Recognition of ribosomal silencing factor RsfS by a nanobody

The site on ribosomal silencing factor RsfS from Acanthopleuribacteraceae posed a problem of mixed chemistry. Aromatic and aliphatic side chains lay among carboxylates and lysines, so a binder had to cover nonpolar surface while leaving nearby charges either solvated or paired. Structures and outcomes alike were computed rather than measured, each effect coming from a comparison of predicted interfaces.

Target: MHTEELLQFVISIAEEFKAVDLKTLHITEKCSFTDYFVIMTGTSTTHIQSIAEEITLRCKKAGHRPTDVEGMSKGEWTLIDFGDVVVHIFSAEKREFYNLEEIWKQIEAPDLDRELAVGQQVAER

Starting nanobody: QVQLVESGGGSVQAGGSLRLSCAASGRLFSFAAMAWFRQAPGKERENVAVINWSGGSTYYAESVKGRFTISRDNAKNTVYLQMNSLKPEDTAVYYCAADLPGFSVVRSEGEYEYWGQGTQVTVSS

The two are predicted to dock like this:
């Protein structure tokens, strides 16, 4: 219903399903399309998928249907878009590699196309 | 959920330049890895260039390296391919593709879930 209520509901579900290193970024001043990132780590592909499924299911039942879910099948970086809240569920490897919360702290809204200062950490095939 | 529309194709003499644009819809586009592929008549579709979600990593096919530049403007949900020093062998239909979310700079077309309809580029001698 309200953004902060959804935020706390997502956090409580993530904690119940043992998401690791859960962090919330309030990015309203830095991002034009959302107010919060909720960032967490799953310990396996299956764990990431289970967290995402439970967040989606319980939020739908509470009247908070996500507008989009991406990355579910790979289970390495799953995104759940609720509008005012965007949930990020990473594997530990991908989370450390991209350091998303540090990147977003440095980005001025609404400029998401600016080159990021983490290129030295990106290993591409 | 994500739609991609290419533009900027056309005819040009050898040695000329063109800039292709790929306009994307969807709220999560800034988390996508983006690629350009091309297909000449009677040939298999081949990767031309890739840019990761942050813009921190790029890849270019050897045949275009030094002549083509991929870039992105996440504020406009757009990816560009600047094509300089064009040759007749660059004649093809050029496709924009997206991998969402995009951890890796991946060249295989099988990794890309979202595709545009293509734009024709013709380079005459």
């Amino acid at each position: 219903m309200h953004t902060e209520e959804l935020l706390q509901f997502v956090i409580s579900i993530a904690e119940e399903f043992k998401a690791v290193d859960l962090k919330t970024l309030h990015i309203t001043e830095k991002c034009s399309f959302t107010d919060y990132f909720v960032i967490m780590t799953g310990t396996s592909t299956t764990h990431i998928q289970s967290i995402a499924e439970e967040i989606t299911l319980r939020c739908k039942k509470a009247g908070h249907r996500p507008t989009d879910v991406e990355g579910m099948s790979k289970g390495e970086w799953t995104l759940i878009d609720f509008g005012d809240v965007v949930v990020h569920i990473f594997s530990a490897e991908k989370r450390e590699f991209y350091n998303l919360e540090e990147i977003w702290k440095q980005i001025e809204a609404p400029d998401l196309d600016r080159e990021l200062a983490v290129g030295q950490q990106v290993a591409e095939r | 959920q994500v739609q991609l529309v290419e533009s900027g194709g056309g005819s040009v003499q050898a040695g000329g330049s063109l800039r292709l644009s790929c306009a994307a819809s969807g709220r999560l586009f800034s988390f996508a890895a983006m690629a350009w592929f091309r297909q000449a008549p009677g040939k298999e579709r081949e990767n031309v260039a890739v840019i990761n979600w942050s813009g921190g990593s790029t890849y270019y096919a050897e045949s275009v390296k030094g002549r083509f530049t991929i870039s992105r403007d996440n504020a406009k949900n757009t990816v560009y391919l600047q094509m300089n020093s064009l040759k007749p062998e660059d004649t093809a239909v050029y496709y924009c593709a997206a991998d969402l979310p995009g951890f890796s700079v991946v060249r295989s077309e099988g990794e890309y879930e979202y595709w545009g309809q293509g734009t024709q580029v013709t380079v005459s001698s």

With residues numbered sequentially along each chain, the nanobody's Leu28 and Phe31 in CDR1, Trp53 in CDR2, and Pro101 and Phe103 in CDR3 initially covered the surface around target Trp77 and Leu79. Each trial modified the incumbent, the best design so far.

1. Gly56→Asn/Leu100→Arg/Pro101→Lys was computed to be strongly unfavorable. Binder Gly56 had been peripheral, but Leu100 had rested on target Glu70, and Pro101 on target Glu70, Gly71, Trp77 and Leu79. The variant could not be placed reliably, perhaps because lysine brought a charge onto nonpolar surface. The starting design remained the incumbent.

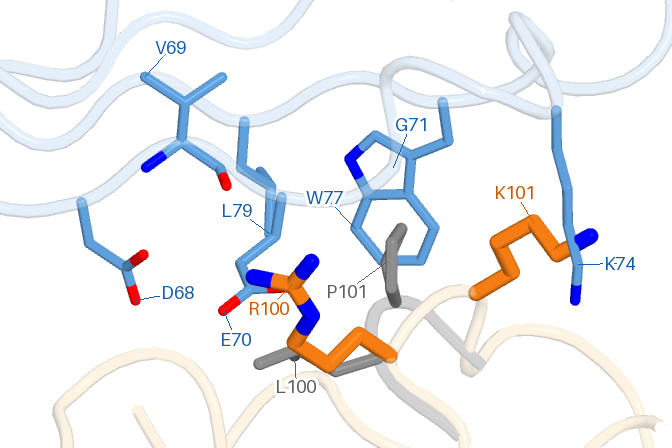
Pro101→Lys/Leu100→Arg overlaid on the earlier pose near target Glu70, Trp77 and Leu79, with old side chains gray, new ones orange and target residues blue. In every panel, a dashed line is a polar contact in that particular model; a bond that most other predictions lack is treated as absent in the text.

2. With Arg27→Val/Ser30→Trp/Trp53→Ser, the modelled interface deteriorated sharply. Binder Arg27 had formed a salt bridge with target Asp81 and hydrogen bonds to the target backbone at Phe33 and Gly83, all beyond a valine side chain. Binder Trp53 had covered a patch including target Trp77, while Ser30 had only grazed target Phe33. No dependable pose emerged, and the three effects could not be separated.

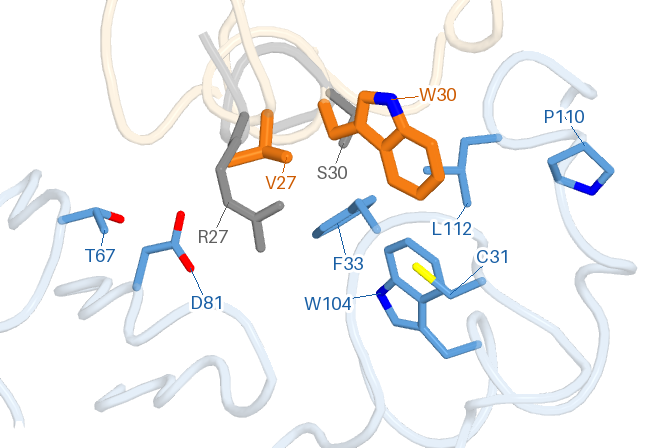
Arg27→Val/Ser30→Trp overlaid on the earlier pose near target Phe33, Asp81 and Trp104.

3. Gly102→Ser/Ser104→Asp/Tyr114→Arg, all in CDR3, was computed to be favorable and became the incumbent. Binder Tyr114 had hydrogen-bonded to target Glu70, whereas arginine formed a salt bridge with it. The other two positions stayed in marginal contact. The pose shifted, giving up some packing but adding hydrogen bonds to target Glu70, Ser73 and Lys74, and binder Glu113 no longer lay close to target Glu70. Better charge matching was a plausible cause, although no mutation was tested alone.

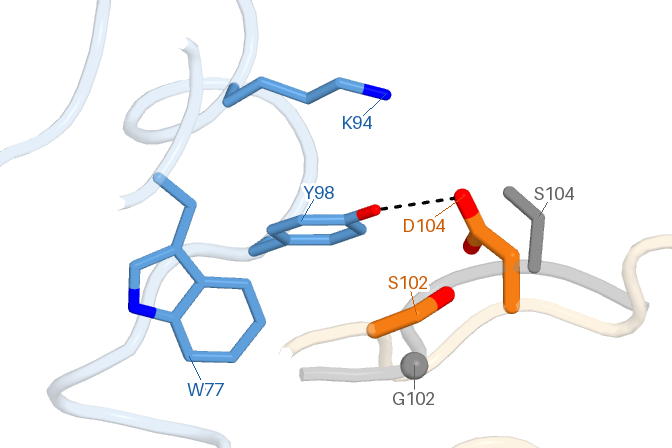
Ser104→Asp/Gly102→Ser near target Trp77, Lys94 and Tyr98, with the old binder overlaid on the new pose.

4. After Pro101→Gly/Arg114→Tyr, the modelled interface deteriorated greatly. The mutations removed the proline ring that lay against target Trp77 and Leu79 and the cation paired with target Glu70. Glycine may also have loosened CDR3, but the variant's pose was too uncertain to tell.

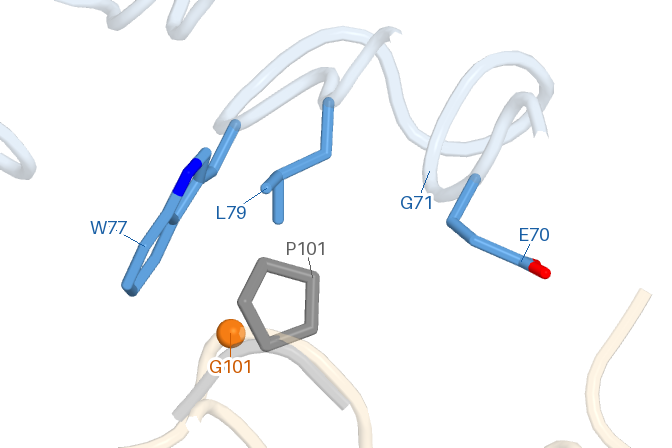
Pro101→Gly with target Glu70, Gly71, Trp77 and Leu79.

5. Pro101→Leu/Ser102→Pro/Glu111→Met was computed to be highly unfavorable, and gave no reliable pose. Moving proline one position along may have reshaped the loop over target Trp77 and Leu79. Methionine, being neutral, also could not keep the salt bridge from binder Glu111 to target Lys74.

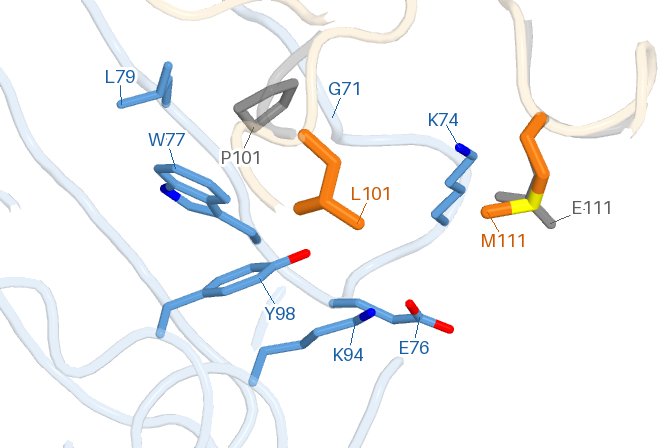
Pro101→Leu/Glu111→Met overlaid on the earlier pose near target Lys74, Trp77 and Leu79.

6. With Ser54→Gly/Leu100→Ile, the modelled interface improved, and both mutations were carried forward. Binder position 54 had no persistent target contact before or after, and Ile100 lay against target Glu70 as leucine had. The pose shifted, but the contacts did not explain the gain. Glycine's backbone freedom or isoleucine's β-branching may have altered how the loops settled.

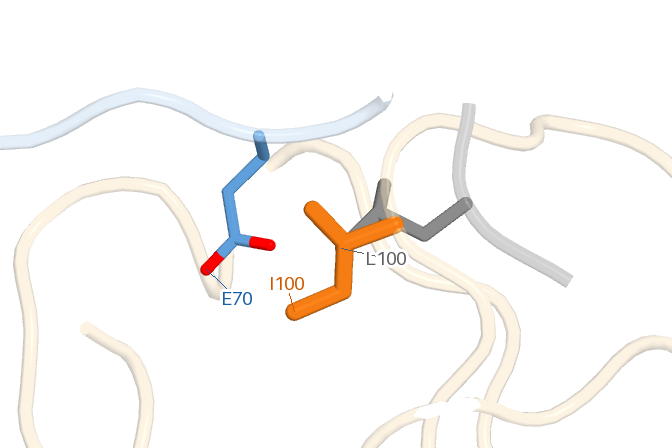
Leu100→Ile beside target Glu70.

7. Arg27→Gln/Asp99→Asn/Pro101→Leu was computed to be very unfavorable. Neutral amides replaced binder Arg27, which had paired with target Asp81, and binder Asp99, which had paired with target Lys74 and Arg125. Amides can form hydrogen bonds but not salt bridges. With the proline over target Trp77 also gone and no credible pose, the cause remained open.

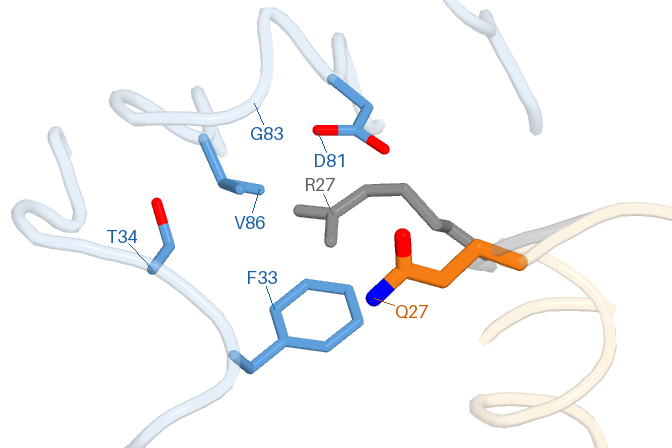
Arg27→Gln overlaid on the earlier pose near target Phe33, Asp81 and Gly83.

8. Following Ser102→Gly/Asp104→Val/Arg114→Tyr, the modelled interface deteriorated severely. Binder Ser102 had made little contact, but Asp104 had by now acquired salt bridges to target Lys94 and Arg125 and a hydrogen bond to target Tyr98. Removing these along with the bridge to target Glu70 probably contributed, although the variant's placement was unresolved.

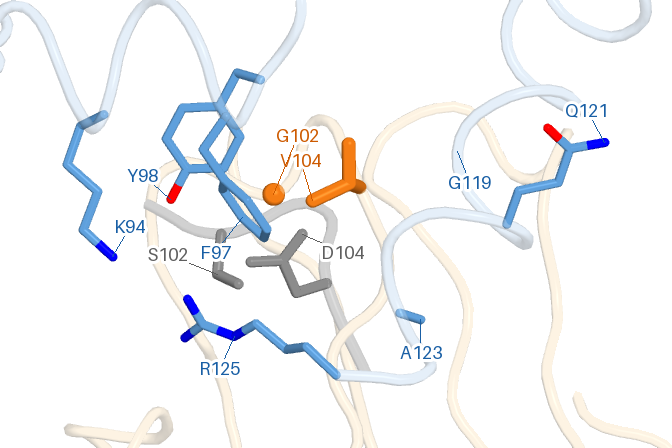
Asp104→Val/Ser102→Gly with target Lys94, Tyr98 and Arg125.

9. Glu111→His was computed to be strongly unfavorable. This CDR3 glutamate had held target Lys74 through both a salt bridge and a backbone hydrogen bond, whereas histidine scarcely reached it. As the only mutation, it suggested that a largely neutral imidazole could not stand in for a carboxylate opposite this loop lysine.

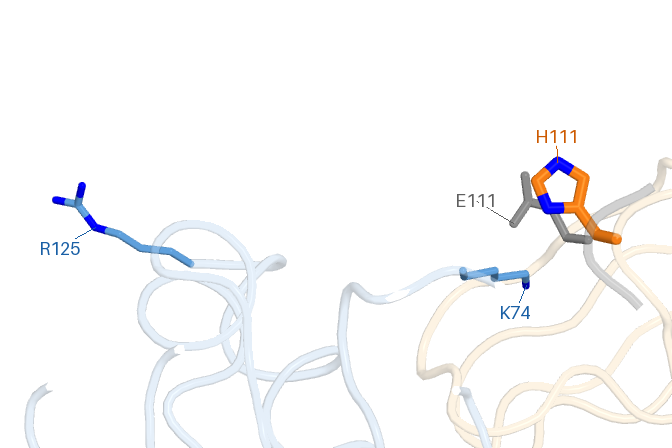
Glu111→His with target Lys74 and Arg125.

10. With Leu28→Asn/Val105→Phe, the modelled interface deteriorated markedly. Binder Leu28 had nestled among target Asp68, Glu70, Leu79 and Asp81, and binder Val105 had met target Val122. Asparagine may have been too polar, or phenylalanine too bulky, but there was no trustworthy pose to inspect.

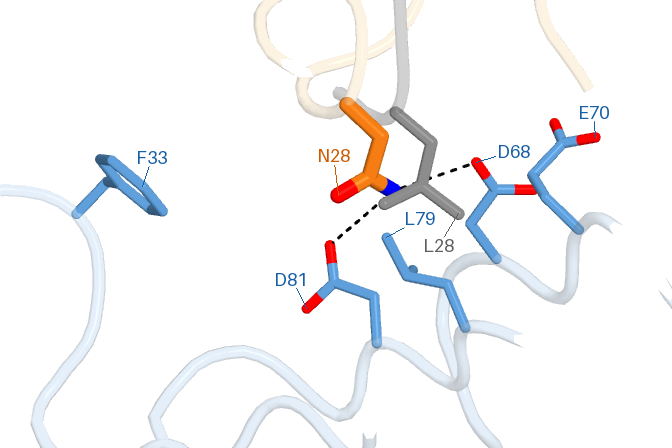
Leu28→Asn among target Asp68, Glu70, Leu79 and Asp81.

11. Trp53→Met was computed to be favorable and gave a new incumbent. Though well packed in the starting design, this CDR2 tryptophan now merely brushed target Glu115. Methionine settled against target Trp77 and Gln106, and binder Ser30 gained contact with target Ile107. A slim, flexible side chain apparently suited the shifted pose better than a rigid indole.

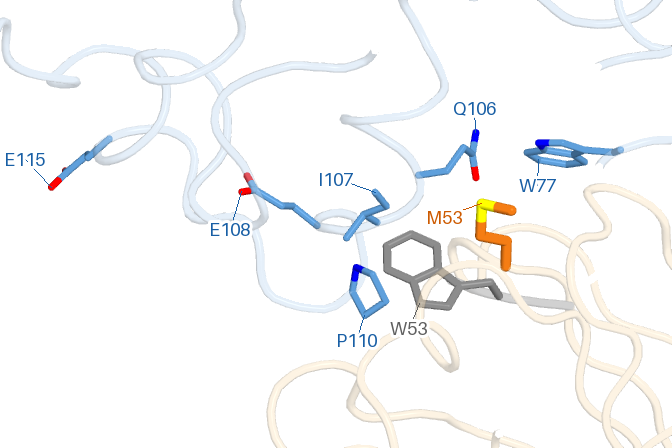
Trp53→Met with target Trp77, Gln106, Ile107 and Glu115.

12. After Phe31→Trp/Asp99→Gln, the modelled interface deteriorated steeply. In a shifted pose, the larger ring reached target Trp77 but left the target's helical Ile103 and Ile107, and binder Ser30 lost the latter too. Binder Gln99 kept only a glancing contact with target Lys74 in place of a salt bridge. Either mutation could have been responsible.

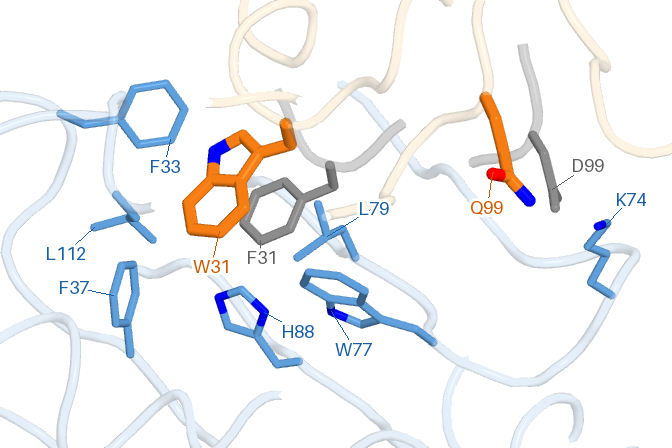
Phe31→Trp/Asp99→Gln with target Phe33, Phe37, Lys74 and Trp77.

13. Leu28→Ile was computed to be highly unfavorable. Isoleucine kept most of leucine's neighbors but lost target Val69, while binder Ser30 parted from target Ile107. New CDR3 packing against target Glu70 and Arg125 did not compensate. Since the two residues are isomers, shape was the likely issue, though the contact changes seemed small for so large an effect.

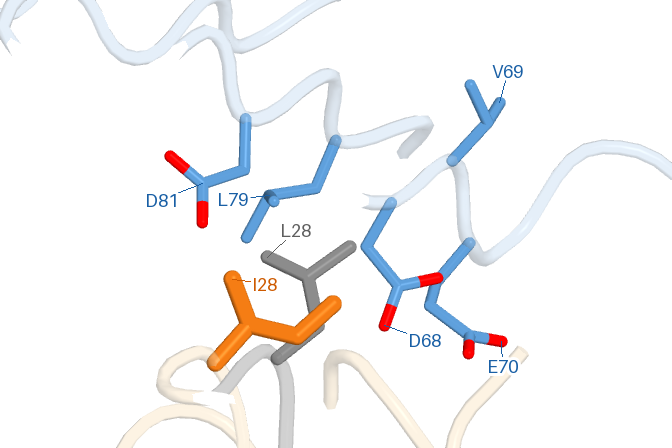
Leu28→Ile among target Asp68, Val69, Glu70, Leu79 and Asp81.

14. With Met53→Ser/Glu113→Tyr, the modelled interface deteriorated greatly, leaving no convincing pose. Serine was probably too short to reproduce methionine's packing against target Trp77 and Gln106. Tyrosine, meanwhile, put a bulky ring where binder Glu113 had hydrogen-bonded to target Ser73.

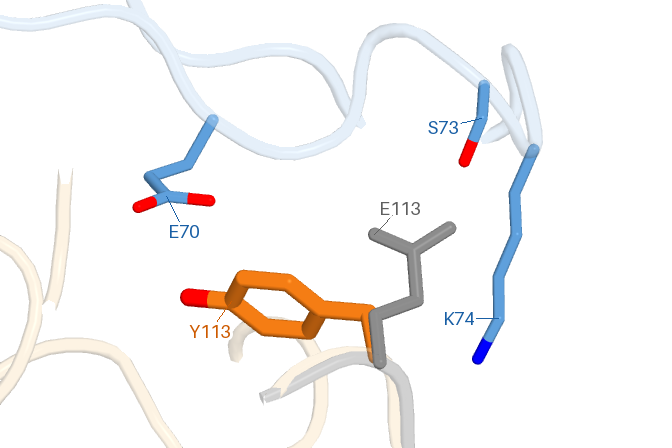
Glu113→Tyr overlaid on the earlier pose near target Glu70, Ser73 and Lys74.

15. Ile100→Glu was computed to be strongly unfavorable. The side chain left target Glu70 for target Gly71, Ser73 and Lys74, hydrogen-bonding to the backbone of the last two. Binder Arg107 gained a salt bridge to target Glu124, but binder Gln1 and Val2 lost backbone hydrogen bonds to target Asp68 and Glu70, and binder Phe103 left target Ile103. An extra carboxylate near the acidic strand may have disrupted more than its new bonds repaid.

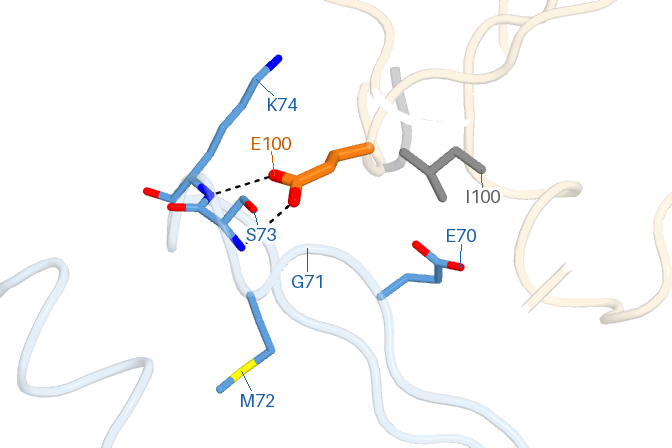
Ile100→Glu with target Glu70, Gly71, Ser73 and Lys74.

The best design was the incumbent from trial 11, carrying Trp53→Met/Ser54→Gly/Leu100→Ile/Gly102→Ser/Ser104→Asp/Tyr114→Arg. Its modelled interface was greatly improved over the start and was predicted with confidence.

Final nanobody: QVQLVESGGGSVQAGGSLRLSCAASGRLFSFAAMAWFRQAPGKERENVAVINMGGGSTYYAESVKGRFTISRDNAKNTVYLQMNSLKPEDTAVYYCAADIPSFDVVRSEGEYERWGQGTQVTVSS

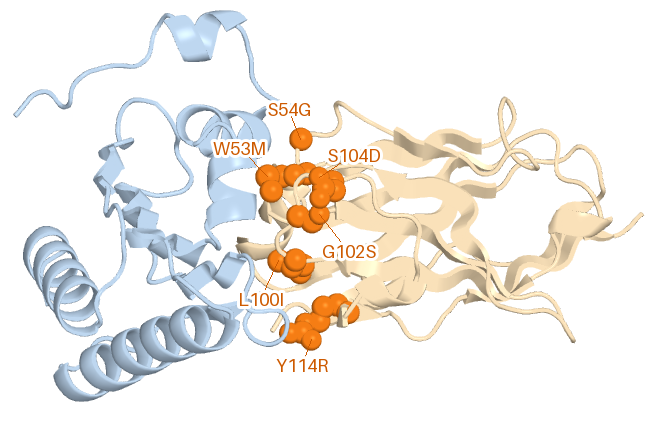
The final complex, with the target pale blue, the binder pale orange and side chains that differ from the start as orange spheres.

The predictions favored closely fitted nonpolar side chains around target Trp77 and Leu79: the binder's Leu28, Phe31, Met53, Pro101 and Phe103. Around these they favored complementary charges, with binder Arg27 and Arg114 facing target Asp81 and Glu70, binder Asp99 and Glu111 facing target Lys74, and binder Asp104 facing target Lys94.

Single mutations in the binder gave the clearest preferences: leucine over isoleucine at 28, methionine over tryptophan at 53, isoleucine over glutamate at 100, and glutamate over histidine at 111. On the weaker evidence of combined mutations, the predictions also disfavored replacing Pro101, enlarging Phe31, shortening position 53 to serine, or neutralizing the binder's other salt-bridging residues.